User: What is the target, and where does the binder sit?

Advisor: The target is a DUF952 domain-containing protein from Leptospira, possibly just one domain of it. Its site is mostly helices and loops, mixing hydrophobic and charged side chains. An 81-residue minibinder meets it with its second and third helices.

User: Here is the target: MVESLKNYIYNIASKKDYEEAIKNGFYITDSLAKEGFIHSSKKNQVEDTANRIFSGRTDLVLLVVNTEKLKSELKYEASDSSKFSKENGKNIFPHIFGSLNMDAVEKVYEIAPDEEGKFRFPFLD

And the starting binder: DDEDEGLNDEEKEEKMEQLLEDAEKELAKSPNDSFRQLLKEFKKALKFLKKLKNKKKKRRALKTLLRVFKEIFEEFLRKQQ

Backbone model:
């Protein structure tokens, strides 16, 4: 059996922004406007991102993005000059240099904190 | 096609301002709530970038902002027809 080699990245969006993106065919963010790229996460980063940045939010969706379908340039870059991780690459995040075309989004999950107030994404395994 | 590649930051800002003005005129002819919201976000972004002191970050963000808005505006115009 030949398995498809796919590389996914993950974006957290408000339900409102997701609904607008579906209507427009593309998703944009404040960071695209202010920094020139959309912040994204690798699989092993996205749960931490949710808990650090989106704590307490109940109006969110998780977008599973197929990188082979992206029309905008994708780069993996350090988040800042702070590279004190003992595991090289832990601070390397995907950045989308343009809008996120919605036909690259293969799955969407509604997400909210659990009973302990934490985001957990076991469905990504 | 990057006919804007030769523009300095100020010229890119001016071109962006003209595109936003053109987009406002087209929005008035064909109201569209989603495009109106996008236009507001891009106006806010340009205002932020004009105040940004870090020249490398400004140039990077302004180049991307101009290219992305042109693509979005062209798609809006295509849908009008």
């Amino acid at each position: 059996m030949v398995e498809s080699l796919k590389n996914y990245i993950y974006n957290i969006a408000s339900k409102k922004d997701y609904e607008e993106a579906i209507k427009n065919g593309f998703y944009i963010t404040d960071s695209l406007a202010k920094e020139g790229f959309i912040h994204s996460s690798k699989k092993n980063q996205v749960e931490d991102t949710a808990n650090r940045i989106f704590s307490g939010r109940t109006d969110l969706v998780l977008l599973v993005v197929n990188t082979e379908k992206l029309k905008s340039e994708l780069k993996y870059e350090a988040s800042d000059s702070s590279k004190f991780s003992k595991e090289n690459g832990k601070n390397i995040f995907p950045h989308i240099f343009g809008s996120l075309n919605m036909d690259a989004v293969e799955k969407v999950y509604e997400i909210a904190p659990d009973e302990e107030g934490k985001f957990r994404f076991p469905f990504l395994d | 096609d990057d006919e804007d590649e030769g523009l300095n930051d100020e010229e890119k800002e001016e071109k962006m301002e003209q595109l936003l003005e053109d987009a406002e005129k087209e929005l008035a002819k064909s109201p569209n709530d989603s495009f109106r919201q996008l236009l507001k976000e891009f106006k806010k972004a340009l205002k932020f970038l004009k105040k940004l002191k870090n020249k490398k970050k400004k140039r990077r963000a302004l180049k991307t902002l101009l290219r992305v808005f042109k693509e979005i505006f062209e798609e809006f115009l295509r849908k009008q027809q």

How should I read the results?

Advisor: All structures and changes in binding are predicted, not measured. Each trial compares one binder substitution with the template, meaning the best design so far.

User: If the p.Leu65Ser variant were made, would it lose grip on the target?

Advisor: No, its predicted grip tightens greatly, and it becomes the template. Leu65, in helix 3, rests against target Ala33, whereas serine hydrogen-bonds to that residue's backbone. A small polar side chain probably fits better so close to the target's main chain.

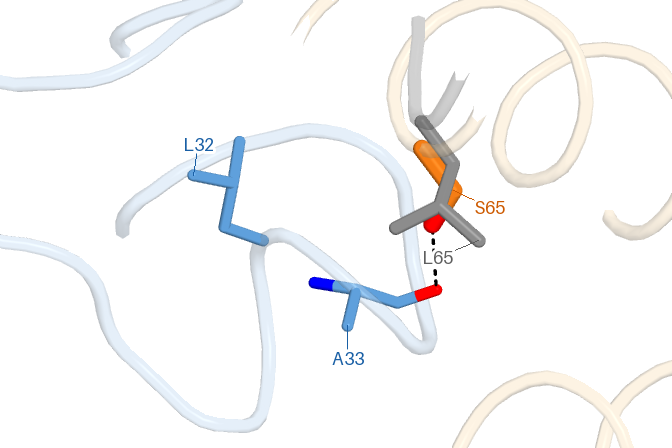
The p.Leu65Ser substitution, with the old side chain gray, the new one orange, and target Leu32 and Ala33 blue. Here and below, any dashes link polar atoms that lie close in one sampled model; some don't hold up in repeat predictions, and the text doesn't count them.

User: How does p.Phe48Leu look for binding?

Advisor: Poor; predicted binding deteriorates sharply, so Phe48 stays. Its ring extends from helix 2 to lie against target Lys34, while the leucine variant cannot be placed reliably on the target. A broad ring may cover lysine's hydrocarbon stem better.

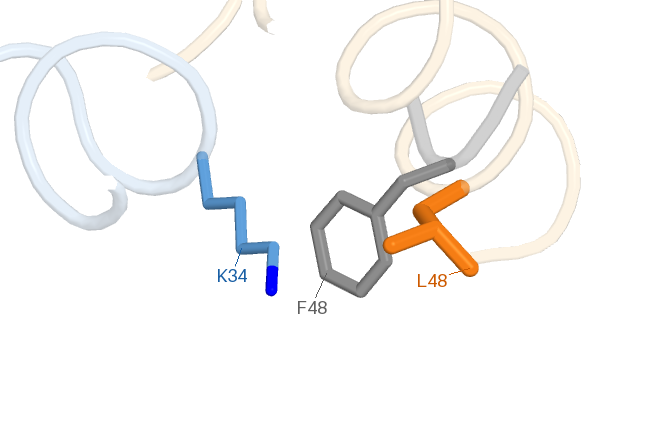
The p.Phe48Leu substitution beside target Lys34.

User: Does the p.Ile72Trp variant hold on to the target more tightly?

Advisor: Seemingly not; its modelled grip loosens greatly, and Ile72 stays. Both side chains reach target Phe26 from helix 3, and binder Arg60 even moves away from the like-charged target Lys75. These contacts don't explain the loss, though tryptophan may be too bulky.

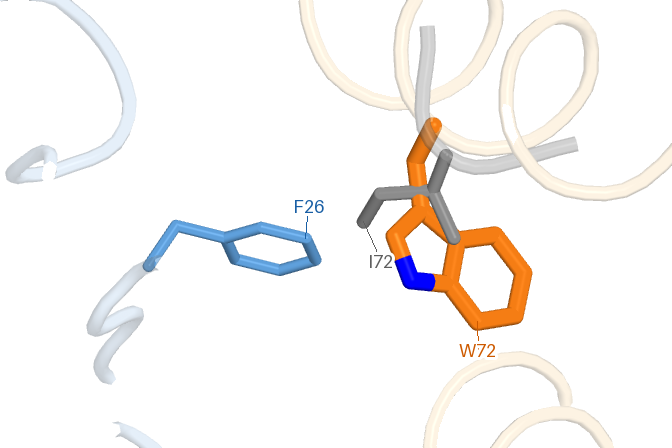
The p.Ile72Trp substitution beside target Phe26.

User: Is p.Leu49Glu bad news for binding?

Advisor: Yes, it is predicted to be very bad news, and the template is unchanged. Leu49, in helix 2, touches target Lys34; with glutamate, no dependable binding arrangement emerges. Although glutamate could pair with lysine, the cost of partly burying its charge may dominate.

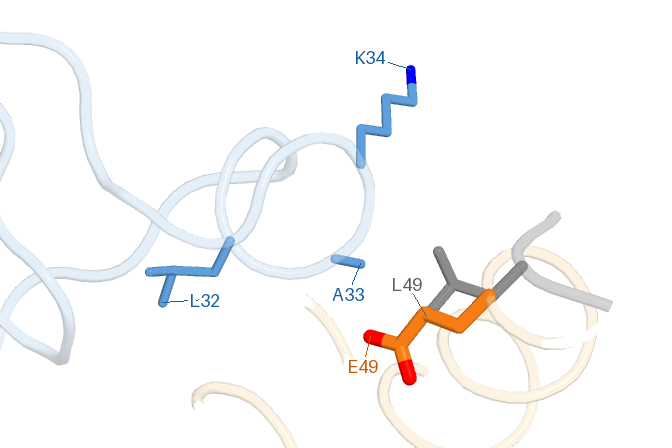
The p.Leu49Glu substitution with target Leu32, Ala33 and Lys34.

User: Would the p.Arg60Asp variant lose grip?

Advisor: Yes, its computed grip loosens greatly, so Arg60 stays. From helix 3, arginine forms a salt bridge with target Glu77 and leans on Phe37 and Phe97, despite the target's nearby Lys75. Aspartate only grazes target Gly36, and seems too short for the rings and unsuitably charged for Glu77.

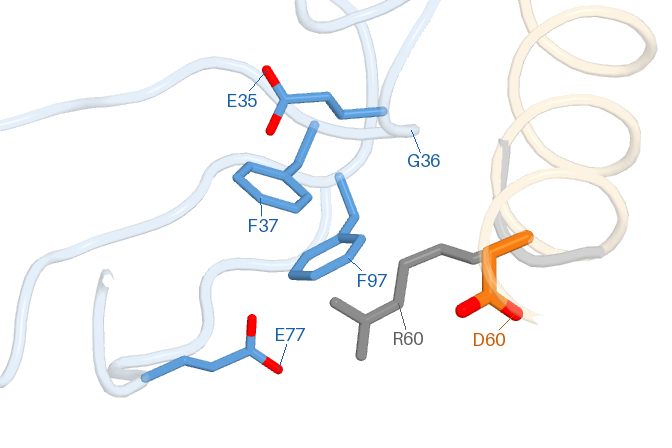
The p.Arg60Asp substitution with target Gly36, Phe37, Glu77 and Phe97.

User: How does p.Leu38Ile look for binding?

Advisor: Promising: predicted binding improves, and Ile38 joins Ser65 in the template. Both isomers contact target Phe26 and Ile28 from helix 2, while binder Ser65 loses its hydrogen bond. Isoleucine's branching may suit this hydrophobic patch, but the contacts leave the gain unexplained.

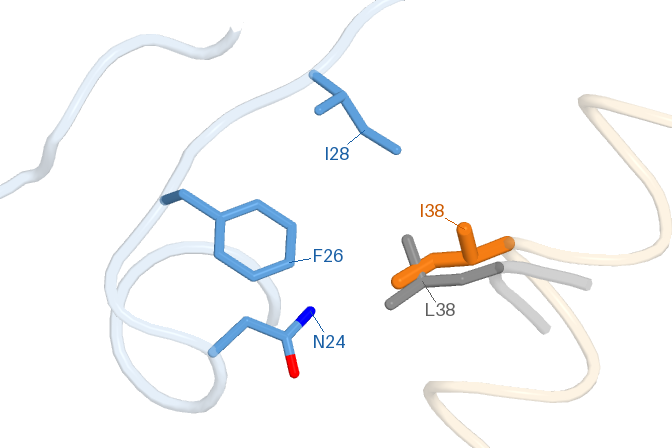
The p.Leu38Ile substitution with target Asn24, Phe26 and Ile28.

User: Does the p.Glu41Ile variant hold on more tightly?

Advisor: Seemingly yes; modelled binding improves, making this the template. Glu41, in helix 2, sits near the like-charged target Asp30, whereas isoleucine meets target Ile28. Binder Ser65 regains its hydrogen bond, and binder Leu49 leaves target Lys34. Relief of charge repulsion plausibly helps.

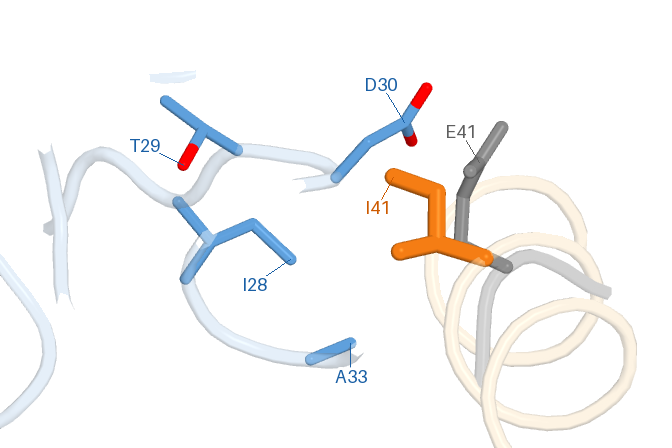
The p.Glu41Ile substitution with target Ile28 and Asp30.

User: Is p.Glu75Asp bad news for binding?

Advisor: No, the prediction is neither good nor bad, and Glu75 stays. Neither acid makes a lasting target contact from helix 3, so shortening it probably matters little. Binder Ile41 loses touch with target Ile28 at no apparent cost.

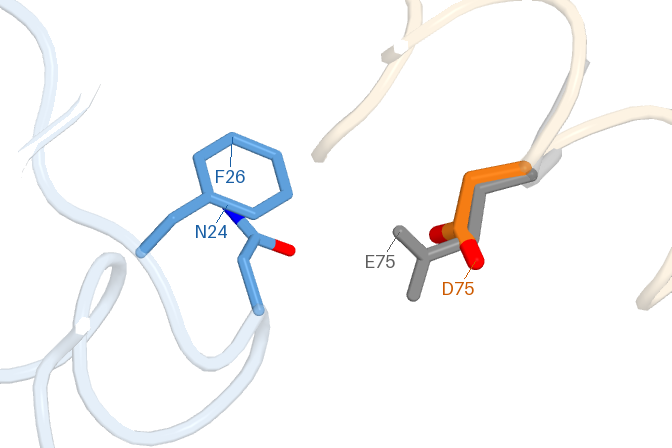
The p.Glu75Asp substitution with target Asn24 and Phe26.

User: If the p.Ile41Val variant were made, would it lose grip?

Advisor: No, its expected grip stays about the same, and the template keeps Ile41. The shorter valine gives up target Ile28 and merely brushes target Thr29, Asp30 and Ala33. This suggests that removing the acid at position 41 matters more than reaching Ile28.

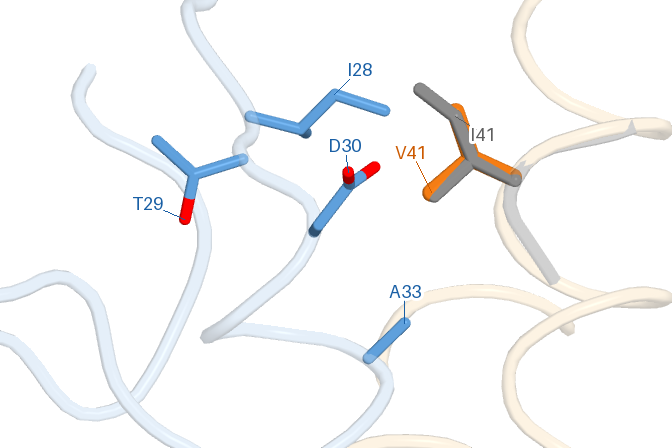
The p.Ile41Val substitution with target Ile28, Thr29, Asp30 and Ala33.

User: How does p.Val68Tyr look for binding?

Advisor: Poor; computed binding falls steeply, so Val68 stays. Valine, in helix 3, skims target Leu32, Gly98 and Ser99. Tyrosine presses against target Phe26, Ile28, Leu32 and Ser99, but binder Thr64 and Arg67 lose their hydrogen bonds to the backbone of target Gly36 and Phe97, respectively. The ring may wedge the helix away.

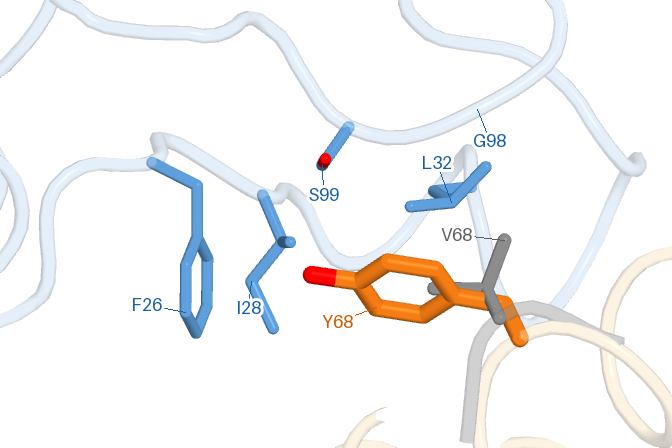
The p.Val68Tyr substitution with target Phe26, Ile28, Leu32, Gly98 and Ser99.

User: Does the p.Ala61Lys variant hold on more tightly?

Advisor: Seemingly not; its predicted grip is far looser, and Ala61 stays. Both residues contact target Glu35 from helix 3, but lysine gains no salt bridge. Binder Thr64 loses its hydrogen bond, while binder Ile41 and Ser65 lose packing contacts. There is probably too little room for a long side chain.

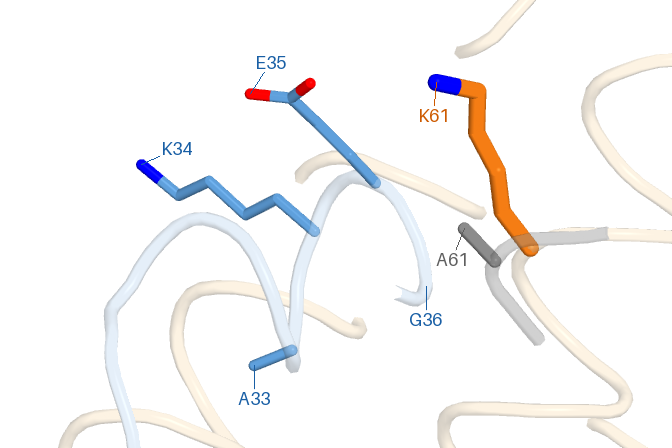
The p.Ala61Lys substitution with target Ala33, Lys34, Glu35 and Gly36.

User: Is p.Lys44Met bad news for binding?

Advisor: No, it is neutral in the predictions, so Lys44 stays. This helix 2 lysine lies near target Lys34. Methionine removes that like-charge pairing but finds no stable contact, and binder Ile41 slips off target Ile28. The repulsion may be weak between flexible side chains.

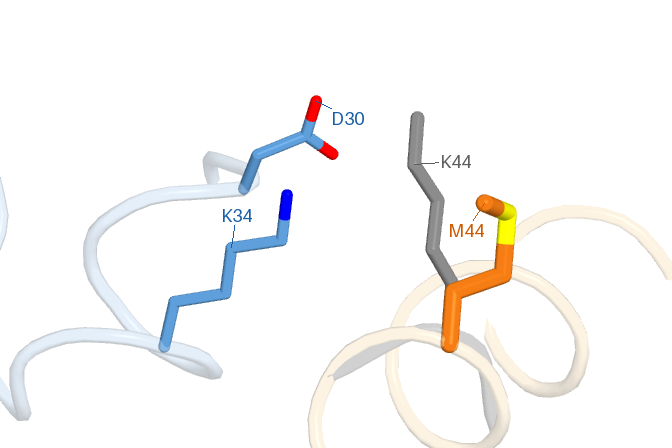
The p.Lys44Met substitution with target Asp30 and Lys34.

User: Would the p.Ile72Leu variant lose grip?

Advisor: No, its modelled grip is much the same, and Ile72 remains. Leucine keeps the contact with target Phe26 and adds target Ile28, while binder Ser34 gains a hydrogen bond to target Asn24. The similarly sized hydrophobic side chains seem interchangeable here.

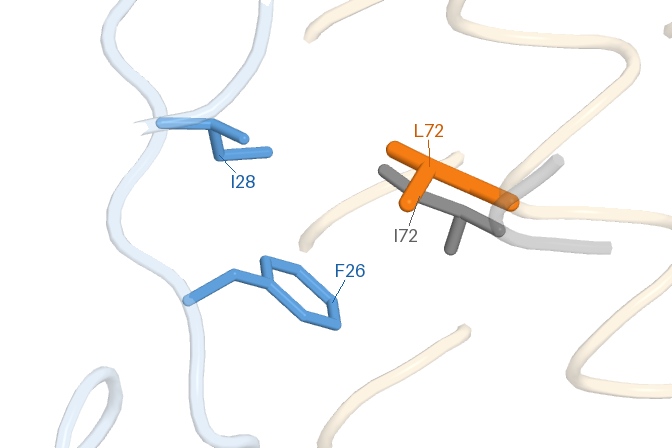
The p.Ile72Leu substitution with target Phe26 and Ile28.

User: How does p.Phe42Trp look for binding?

Advisor: Unremarkable, with predicted binding about unchanged, so Phe42 stays. From helix 2, phenylalanine touches target Ala33, and tryptophan also reaches target Ile28 and Leu32. Binder Thr64 meets target Phe97 but loses its hydrogen bond, and binder Ile41 leaves Ile28. Gains and losses may cancel.

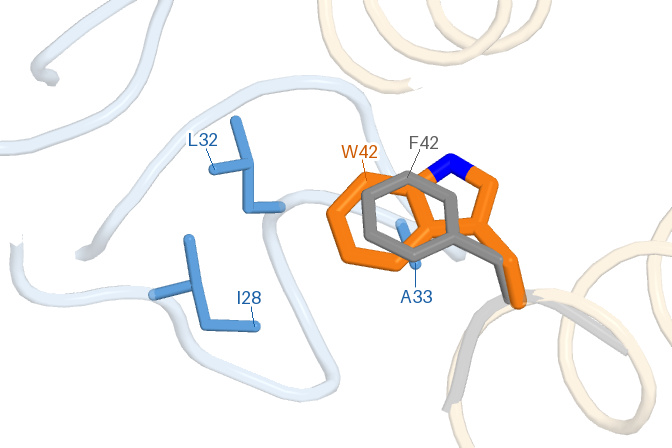
The p.Phe42Trp substitution with target Ile28, Leu32 and Ala33.

User: Does the p.Ile72Phe variant hold on more tightly?

Advisor: Seemingly not; its computed grip loosens, and the template stands. Phenylalanine retains target Phe26 and adds target Ile28, but binder Thr64 loses its hydrogen bond, and binder Ser34 switches from target Glu20 to Asn24. Together with tryptophan's larger loss, this suggests that bulky rings fit poorly here.

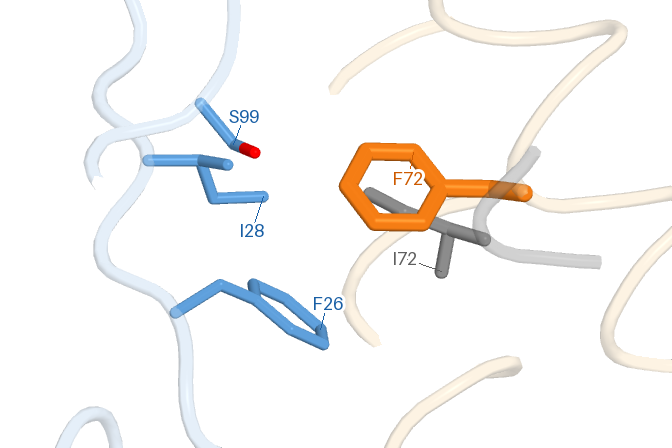
The p.Ile72Phe substitution with target Phe26, Ile28 and Ser99.

User: Is p.Ile72Glu bad news for binding?

Advisor: Yes, predicted binding weakens, so Ile72 stays. Glutamate contacts target Ile28 instead of Phe26. Binder Phe42 replaces binder Ile38 against Ile28, and binder Ser34 gains a hydrogen bond to target Asn24. A charged group is probably a poor partner for this hydrophobic patch.

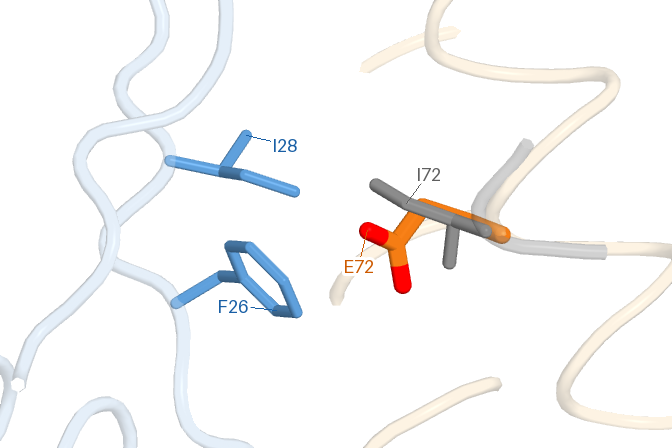
The p.Ile72Glu substitution with target Phe26 and Ile28.

User: If the p.Phe42Tyr variant were made, would it lose grip?

Advisor: No, its expected grip stays similar, and Phe42 remains. Either ring lies against target Ala33, although binder Ile41 and Ser65 lose packing contacts with tyrosine present. The added hydroxyl finds no hydrogen-bond partner on the target, and the position appears to accept various aromatics.

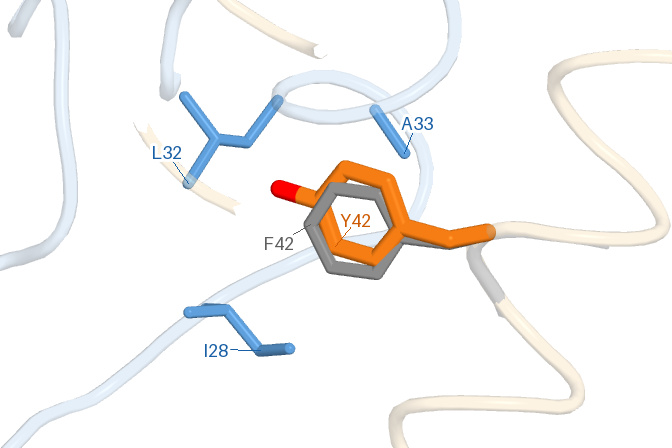
The p.Phe42Tyr substitution with target Ile28, Leu32 and Ala33.

User: How does p.Ser34Leu look for binding?

Advisor: Unremarkable, with modelled binding about level, so Ser34 stays. This helix 2 serine hydrogen-bonds to target Glu20, whereas leucine nestles against target Glu20, Lys23 and Asn24. The broader contact may make up for the lost bond.

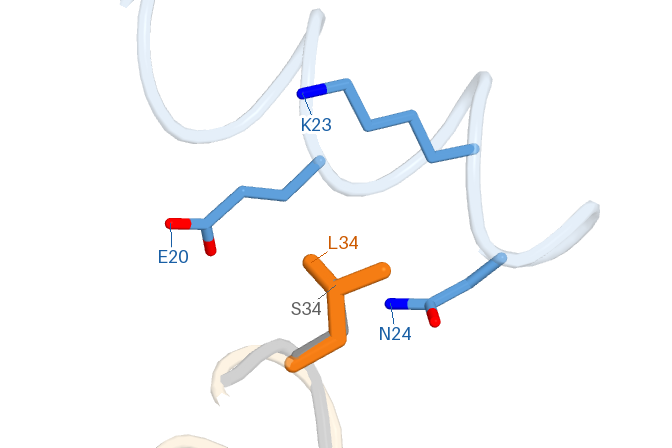
The p.Ser34Leu substitution with target Glu20, Lys23 and Asn24.

User: Does the p.Lys57Ser variant hold on more tightly?

Advisor: Seemingly not; its predicted grip stays similar, and Lys57 remains. Lysine forms a salt bridge from helix 3 to target Asp80, while serine makes no persistent contact. The bridge may be worth little because water competes for both charges.

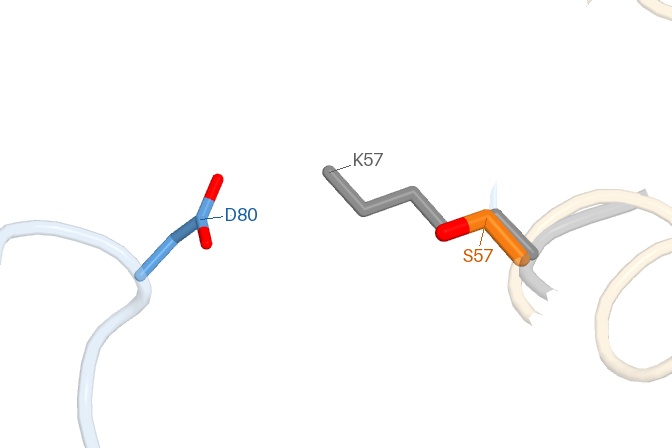
The p.Lys57Ser substitution beside target Asp80.

User: Which design ranks best overall?

Advisor: The template carrying p.Leu38Ile, p.Glu41Ile and p.Leu65Ser. It is predicted to bind far better than the starting binder, with a confidently modelled interface.

Its sequence is: DDEDEGLNDEEKEEKMEQLLEDAEKELAKSPNDSFRQILKIFKKALKFLKKLKNKKKKRRALKTSLRVFKEIFEEFLRKQQ

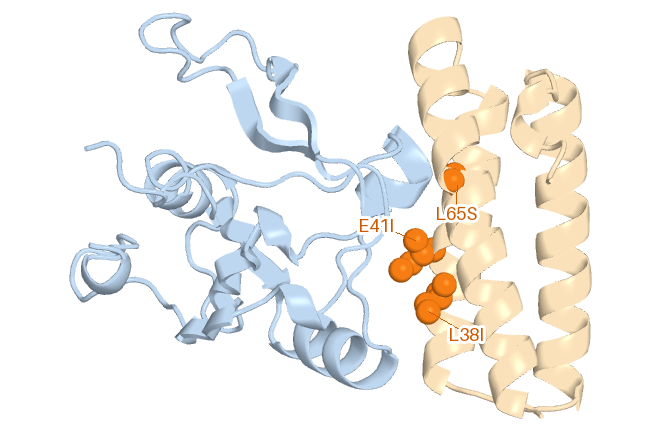
The whole final complex, with the target pale blue, the binder pale orange, and side chains that differ from the start as orange spheres.

User: What does this target want from a binder?

Advisor: The predictions favor medium-sized aliphatic side chains against target Phe26 and Ile28: isoleucine at binder position 38, and isoleucine or leucine at 72. Near target Asp30, they prefer isoleucine or valine to an acid at 41. Elsewhere on helix 2, they favor keeping Phe48 against target Lys34 and leucine at 49, while 42 accepts phenylalanine, tyrosine or tryptophan.

On helix 3, they favor Arg60 for reaching target Glu77 and Phe97, and Ser65 beside the backbone of target Ala33. Compact Ala61 and Val68 probably let binder Thr64 and Arg67 reach the target's backbone too. The substitutions tried at 34, 44, 57 and 75 make little predicted difference.

They disfavor bulk at 61 and 68, aromatic rings at 72, and acids at 49, 60 and 72. A larger side chain can touch more of this target and still weaken predicted binding, so the contacts its neighbours lose deserve as much attention as those it gains.